The target is a bacterial HD domain-containing protein.

Target sequence: MDNIKESLLRAMEGYFGGDERRINHARRVTDYAEGLMATEGGDYPIVIGAAVLHDIGIHEAERKYHSSGGKFQEKEGPPIARRILTGLGFERGHIEEICAIIGHHHSPGKINTVNFKVLYDADWLVNLGDEFDIRDKNKLASIIDTVFLTASGRTLAREIYFKG

Starting binder sequence: SKEELRRDLEFLKIMLDRFEKEYDYVARRLKKAEEEKEKNKDDEKKSKEIAEKIKKIKKALEILEEEMEELKEEIKELEKELQ

The two are predicted to dock like this:
């Protein structure tokens, strides 16, 4: 069986090479996105394509700006993702939607599809603990209620970060 | 509604915090690059490479600063509406 997920992961891994940290992050986001789809739905090729490739612009962002901040990733990611997806034979409409999601994945409010929301929440599930002080439980609860776009994402975030 | 505005305001503050952290990170890299350039001022090739790195870092700071200023203005407007 042709596995779209495995083809995307191989392409992403080939692009990042020895950058294990970026590869592992993309895999974790993909796992969360797949899990959220079970409840939230979405289009599998689009969600998984976006999840695997959402950070593909990091190396160019670092090269051009000496920063991998979200704004620079959003600018540099889409052209690289387009090249990879074209080489994998993705449908043009899927390529355009995946690239749009990647180009806005730190800028919610412009794309309101389930596909975007699942990718966006999956990324937050991985990064929440790194970006905010998880010791302040009241503030953390407010952040989770504010940034997550799906009920499943909020529920899972609470399970992960309020277990103790 | 005012509840929606409060949520929008909190979201903008979270985004501003993300930009401020990135700005601080990039600013520290600028300071280190400037120190590195001084340490290598007698190596013409290396000094030129570091100068190009500094130019890129300064461009990134300008972009981040512009984004932060836009967010601060939006936050001020929402706070005024919520008074």
């Amino acid at each position: 069986m042709d596995n779209i997920k495995e083809s995307l992961l191989r392409a992403m891994e080939g692009y990042f090479g020895g950058d294990e940290r970026r590869i592992n992050h993309a895999r974790r986001v993909t796992d969360y996105a797949e899990g959220l789809m079970a409840t939230e739905g979405g289009d599998y090729p689009i969600v998984i394509g976006a999840a695997v490739l959402h950070d593909i612009g990091i190396h160019e962002a670092e090269r051009k700006y000496h920063s991998s901040g979200g704004k620079f990733q959003e600018k540099e990611g889409p052209p690289i993702a387009r090249r990879i997806l074209t080489g994998l034979g993705f449908e043009r409409g899927h390529i355009e939607e995946i690239c749009a999601i990647i180009g806005h994945h730190h800028s919610p409010g412009k794309i309101n599809t389930v596909n975007f929301k699942v990718l966006y929440d999956a990324d937050w599930l991985v990064n929440l603990g790194d970006e905010f002080d998880i010791r302040d439980k009241n503030k953390l609860a407010s952040i989770i209620d504010t940034v997550f776009l799906t009920a499943s994402g909020r529920t899972l975030a609470r399970e992960i970060y309020f277990k103790g | 509604s005012k509840e929606e505005l409060r949520r929008d305001l909190e979201f903008l503050k979270i985004m501003l915090d993300r930009f401020e952290k990135e700005y601080d990170y990039v600013a520290r890299r600028l300071k280190k690059a400037e120190e590195e350039k001084e340490k290598n001022k007698d190596d013409e090739k290396k000094s030129k490479e570091i100068a190009e790195k500094i130019k890129k870092i300064k461009k990134a700071l300008e972009i981040l600063e512009e984004e932060m200023e836009e967010l601060k203005e939006e936050i001020k407007e929402l706070e005024k509406e919520l008074q």

All structures and effects described here come from computational assessment of the interface, not from experiments.

## Variant 1

R7M and F11I changed binder helix 1, where R7 grazed target T146 and F11 packed against target P108 and T146. K56R and I57V changed helix 2, where both original residues touched target H66 and K56 also lay by target K64 and R63. The variant ranked far worse than the starting design, which remained the baseline. No reliable pose emerged, so the cause could not be traced.

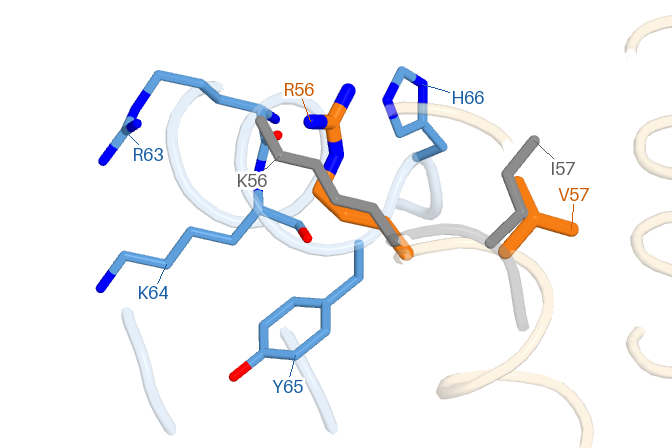
K56R and I57V overlaid on the baseline pose near target R63 to H66, with old side chains gray, new ones orange and target residues blue. Here and below, any dashes link polar atoms that lie close in one sampled model; the text counts only contacts that most of the models share.

## Variant 2

V26L enlarged a helix 1 side chain resting on target S67. The ranking hardly moved, and the baseline stayed. Leucine kept that contact, and binder K56 gained a hydrogen bond to the target's R63 backbone. The extra carbon apparently fitted without adding much.

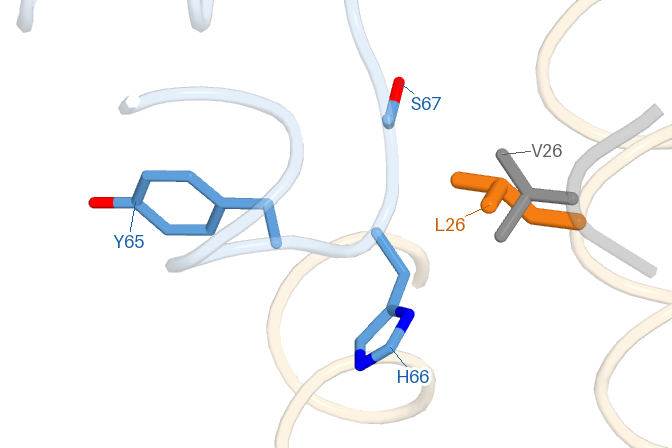
V26L beside target Y65, H66 and S67.

## Variant 3

E10D, D17Q and E22R in helix 1 accompanied K56R. Binder E10 had packed on target T146, D17 had brushed target F132, and E22 had hydrogen-bonded to target S67 and the G69 backbone. This combination ranked far worse and could not be placed with confidence. Reversing the charge at 22 may have disrupted those bonds, though it was not tested alone.

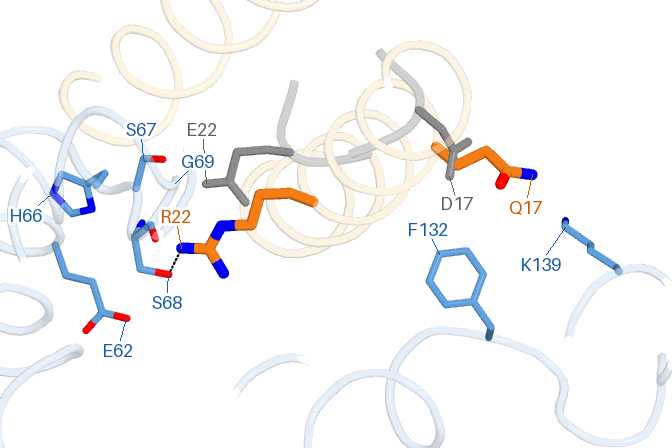
E22R and D17Q with target S67, S68, G69 and F132.

## Variant 4

I14L altered a helix 1 residue nestled among target F132, I143, T146 and V147. In helix 2, K53H changed a contact with target H66, and E67Y replaced the salt-bridge partner of target K71. The result ranked far worse, with no dependable pose. Different branching in the hydrophobic patch or the missing charge pair could have been responsible.

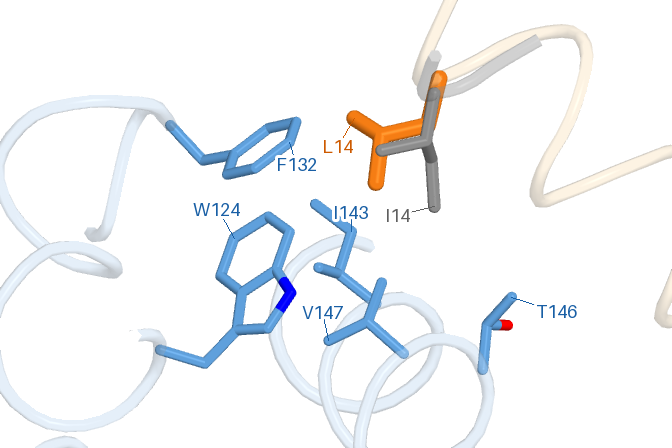
I14L overlaid on the baseline pose among target W124, F132, I143, T146 and V147.

## Variant 5

I63V shortened a helix 2 residue lying against target F72. It ranked about level with the baseline and was not kept. Valine still reached the ring, suggesting that isoleucine's extra carbon contributed little.

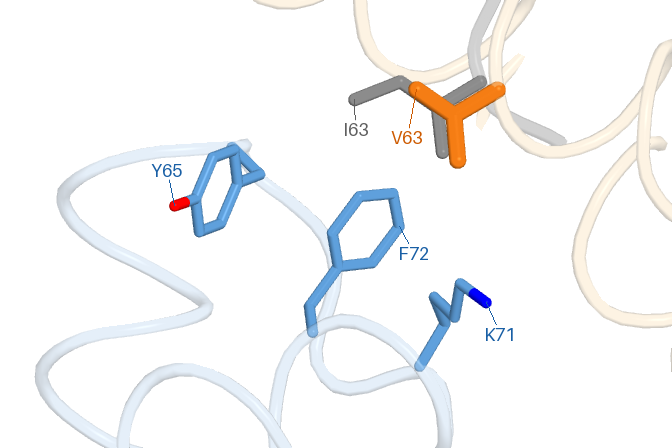
I63V near target Y65, K71 and F72.

## Variant 6

R18N replaced a helix 1 arginine that packed on target W124 and formed a salt bridge with target E131. On its own, this mutation ranked far worse and left the pose uncertain. Arginine can lie along an aromatic ring while carrying its charge to a carboxylate. Short, neutral asparagine probably could do neither job.

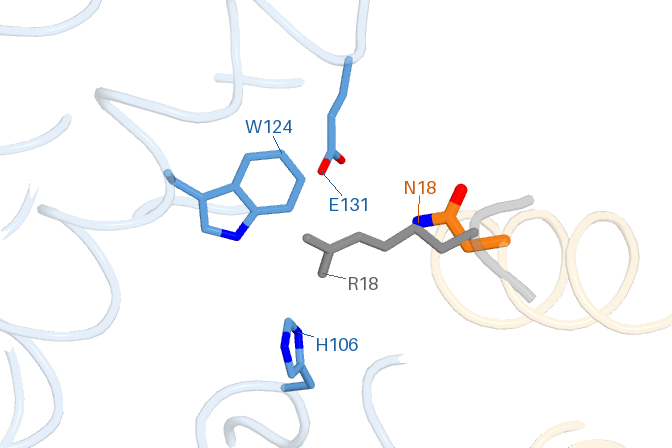
R18N with target H106, W124 and E131.

## Variant 7

K53Y put an aromatic ring in helix 2 where lysine had packed on target H66. The variant ranked worse. Tyrosine still touched the histidine, so the contacts did not explain the drop.

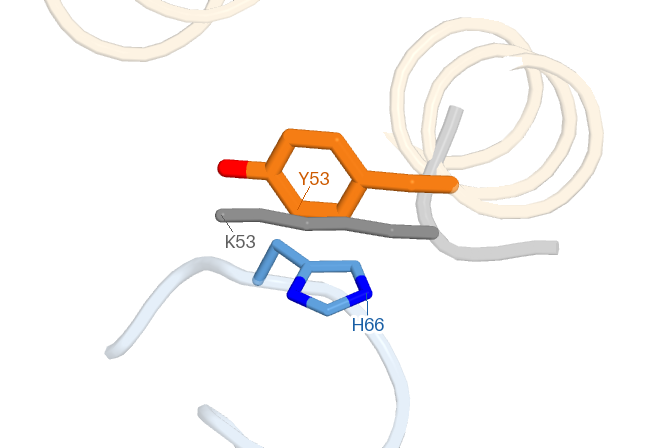
K53Y beside target H66.

## Variant 8

E10K and E22K reversed the helix 1 charges facing target T146 and the target's S67 to G69 loop, respectively. Together they ranked far worse, and no trustworthy pose was found. As in variant 3, a positive residue at 22 could not have accepted hydrogen bonds as glutamate did, but both variants also changed position 10.

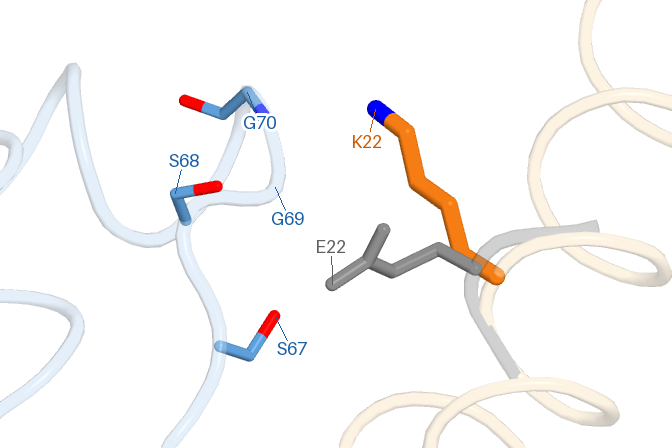
E22K overlaid on the baseline pose by target S67 to G70.

## Variant 9

F11L and R29A both fell in helix 1. Binder F11 had touched target P108 and T146, while R29 paired with target E62 and engaged target H66 through packing and a backbone hydrogen bond. The ranking was essentially unchanged, and the baseline stood. L11 shifted to target V147, A29 made no lasting contact, and binder K21 lost its hydrogen bond to the target's E131 backbone. Either these contacts mattered little or the new packing offset their loss.

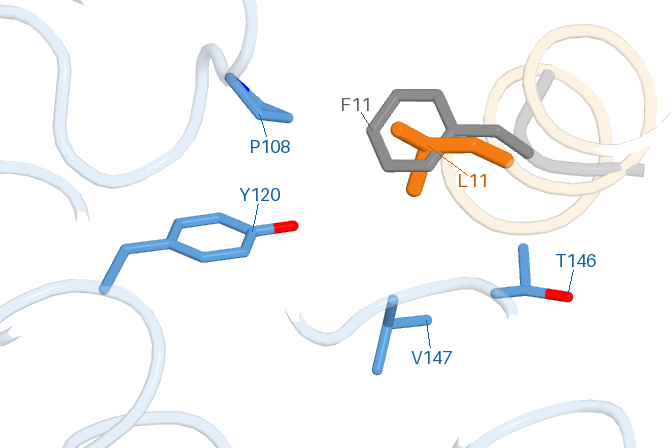
F11L among target P108, Y120, T146 and V147.

## Variant 10

F19W and K21M in helix 1 joined K56R and I57A in helix 2. Binder F19 had no stable target contact, K21 bonded to the target's E131 backbone, and K56 and I57 leaned on target H66. The set ranked worse. R56 bonded to the target's R63 backbone and packed on target K64 and Y65, but A57 only skimmed H66, and neither W19 nor M21 engaged the target. Thinner packing around H66 may have contributed.

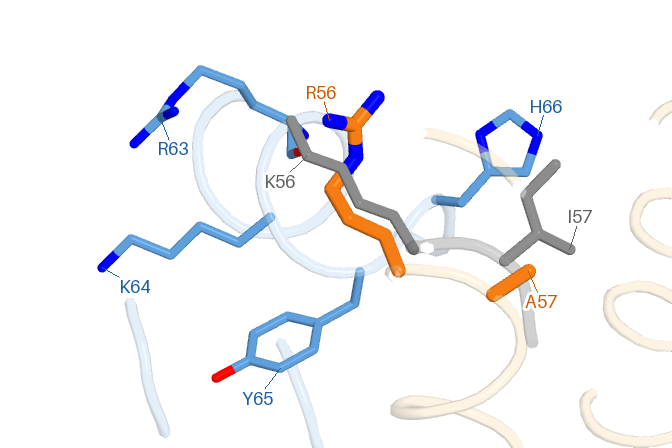
K56R and I57A near target R63 to H66.

## Variant 11

A60S added a hydroxyl to a helix 2 residue tucked against target Y65 and F72. It ranked better and became the baseline. Serine kept both contacts and hydrogen-bonded to the Y65 backbone, although binder K56 eased off target H66. The likely benefit was a polar bond gained with very little added bulk.

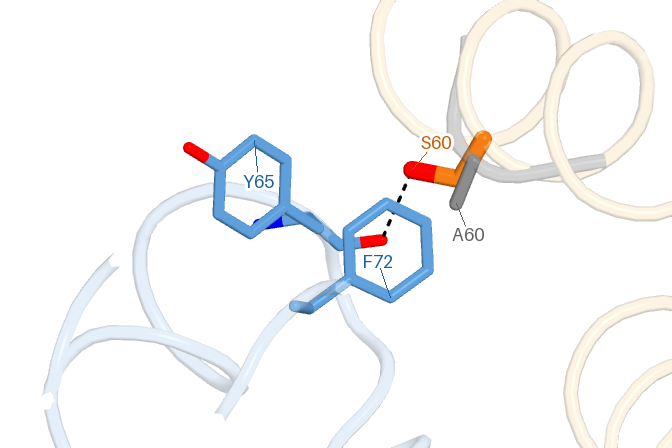
A60S against target Y65 and F72.

## Variant 12

I14V trimmed the helix 1 residue now touching target W124, I143, T146 and V147. In helix 2, K53F and L64V changed contacts with target H66 and F72, respectively. The variant ranked worse. F53 and V64 kept their partners, but V14 lost I143 and T146, and hydrogen bonds from binder E22 and R29 to target S68 and H66 disappeared. Valine may have underfilled the patch, although a ring at 53 had already hurt by itself.

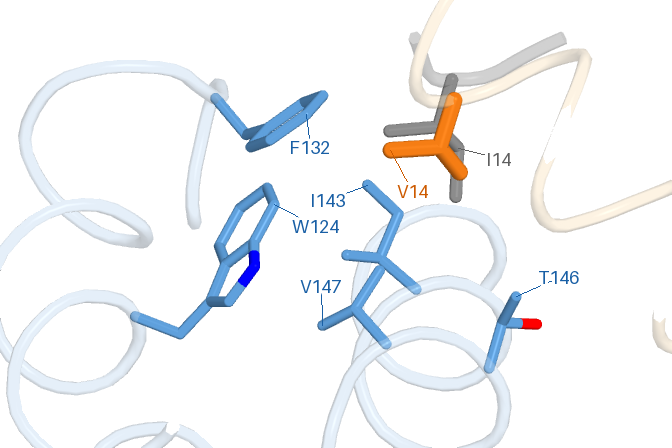
I14V among target W124, F132, I143, T146 and V147.

## Variant 13

R7Q, F11L and K53H came together. Binder R7 now hydrogen-bonded to the target's T146 backbone, F11 packed on target P108 and T146, and K53 on target H66. A worse ranking followed. H53 kept its contact, but Q7 only grazed T146 and L11 held just P108. The bonds at binder E22 and R29 vanished again, and binder S60 slipped off target F72. Several small losses plausibly added up.

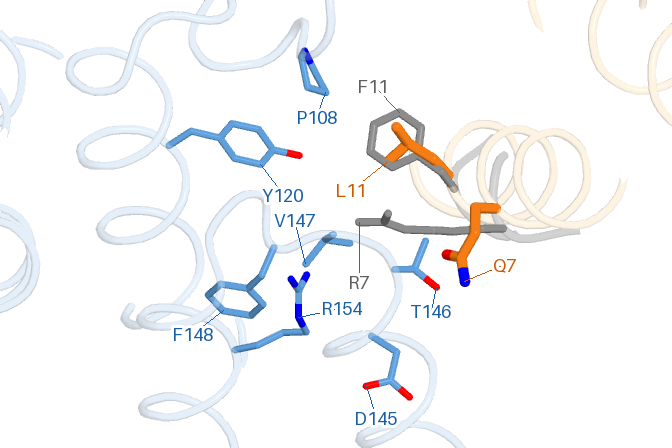
F11L and R7Q near target P108, D145, T146 and V147.

## Variant 14

E10L, Y25R and R29K in helix 1 were combined with the reversion S60A. Binder E10 had touched target T146, Y25 had brushed target E62 and H66, R29 had engaged both, and S60 had bonded to target Y65. The variant ranked about the same and was set aside. L10 reached target S142 as well as T146, K29 kept the E62 salt bridge, and R25 found no steady partner. Since A60 gave up the helpful hydrogen bond, the other mutations may collectively have compensated.

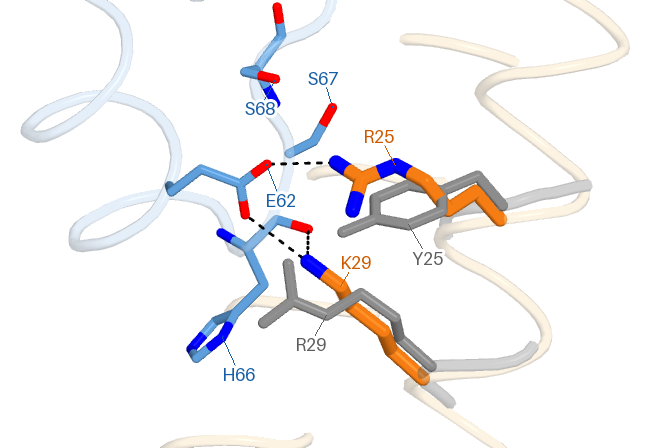
R29K and Y25R near target E62, H66, S67 and S68.

## Variant 15

R7I removed the bond to the target's T146 backbone, R18Y replaced the partner of target W124 and E131, and S60F enlarged the residue against target Y65 and F72. This variant ranked far worse, with no credible pose. Like asparagine, tyrosine at 18 could not form a salt bridge, and phenylalanine at 60 may have crowded the target's rings.

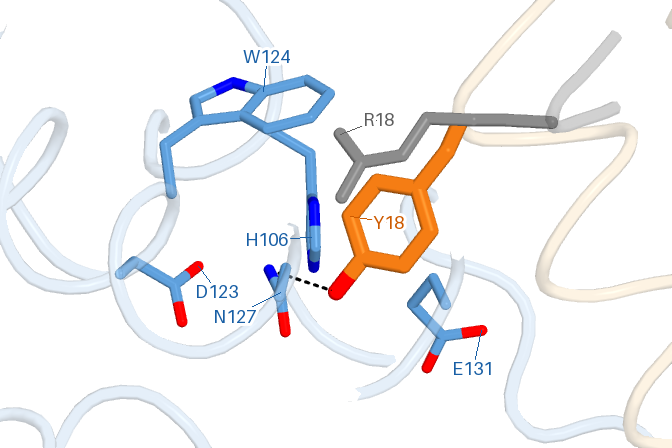
R18Y with target H106, W124 and E131.

## Variant 16

E10L and R29K returned at the contacts with target T146 and with target E62 and H66. With them came K56E, at a helix 2 lysine that skimmed target K64, Y65 and H66. The trio ranked better and formed the new baseline. L10 packed on target S142 and T146, K29 retained its salt bridge, and E56 hydrogen-bonded to H66. Broader nonpolar packing and an acid near the target's basic R63 and K64 may both have helped.

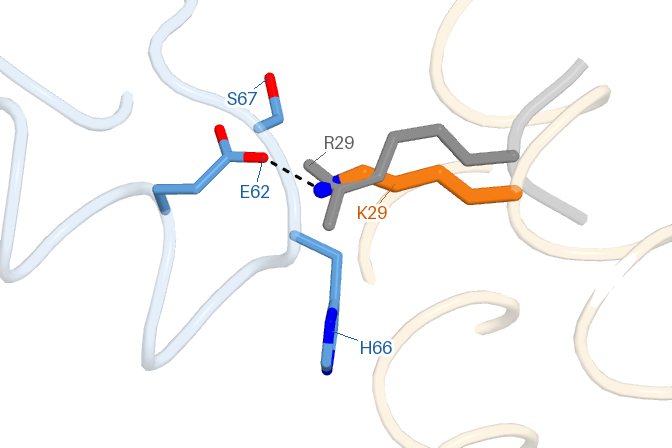
R29K with target E62, H66 and S67.

## Variant 17

R7K and Y25R changed helix 1, where R7 now only grazed target D145 and T146 and Y25 hydrogen-bonded to target E62. The pair ranked better and was carried forward. K7 stayed peripheral, while R25 formed a salt bridge with E62 that had been absent in variant 14. This charge pair probably outweighed binder E22 lying near the like-charged E62 and losing its bond to target G69.

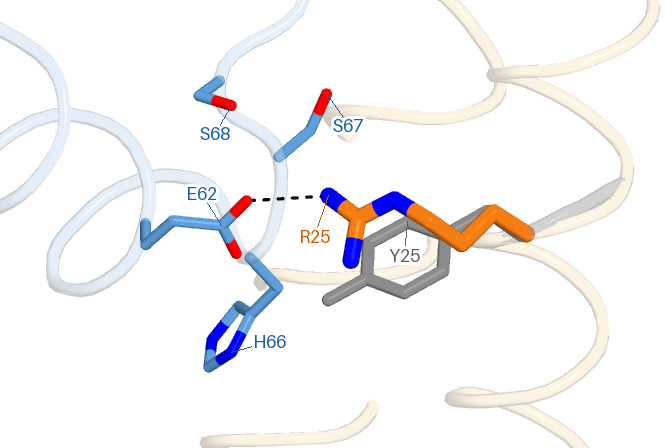
Y25R near target E62, H66, S67 and S68.

## Variant 18

F19V in helix 1 accompanied E52K, K59D and E69D in helix 2, all at positions without lasting target contacts. The variant ranked better and was kept. None of the new residues engaged the target either, though binder E22 regained a hydrogen bond to the target's S68 backbone. Any benefit was presumably indirect, and the contacts left it largely unexplained.

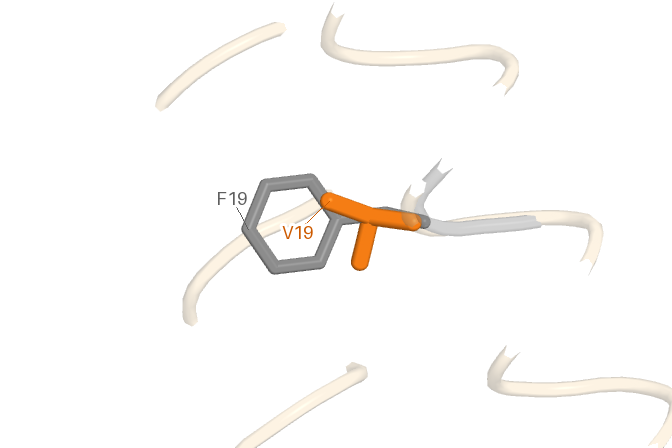
F19V, with no target residue close enough to be drawn.

## The resulting design

Variant 18 was the best overall, ranking far better than the start, with a confidently predicted interface. It carried R7K, E10L, F19V, Y25R, R29K, E52K, K56E, K59D, A60S and E69D.

Final binder sequence: SKEELRKDLLFLKIMLDRVEKEYDRVARKLKKAEEEKEKNKDDEKKSKEIAKKIKEIKDSLEILEEEMDELKEEIKELEKELQ

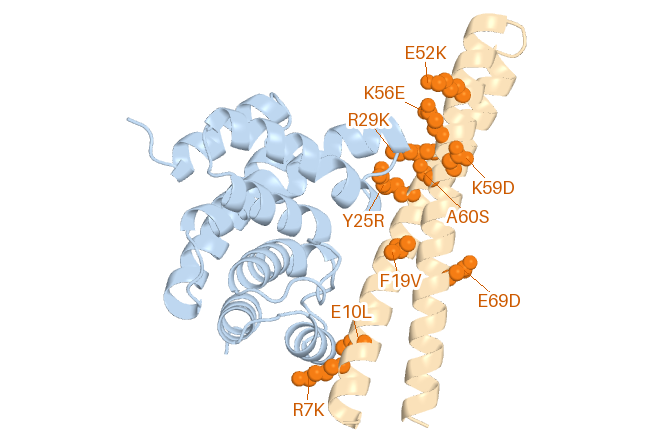
The final complex, with the target pale blue, the binder pale orange and side chains that differ from the start as orange spheres.

## What the predictions favor

On binder helix 1, the predictions favored arginine at 18, spanning target W124 and E131. Nonpolar L10, F11 and I14 covered the target surface formed by P108, W124, F132, S142, I143 and T146. Binder E22 supplied hydrogen bonds to target S67 and S68, while positive side chains at 25 and 29 paired with target E62, although the charge at 29 seemed dispensable earlier.

On helix 2, the clearest preference was serine at 60, bonding to the target's Y65 backbone. Binder K53, E56 and I57 surrounded target H66, aliphatic residues at 63 and 64 covered target F72, and E67 lay against target K71.

The changes to avoid, by these predictions, are replacing R18 with a neutral residue and putting a ring at 53. Positive charge at 22, smaller residues at 14 or 57, and bulk at 60 also look risky, but were tested only alongside other mutations.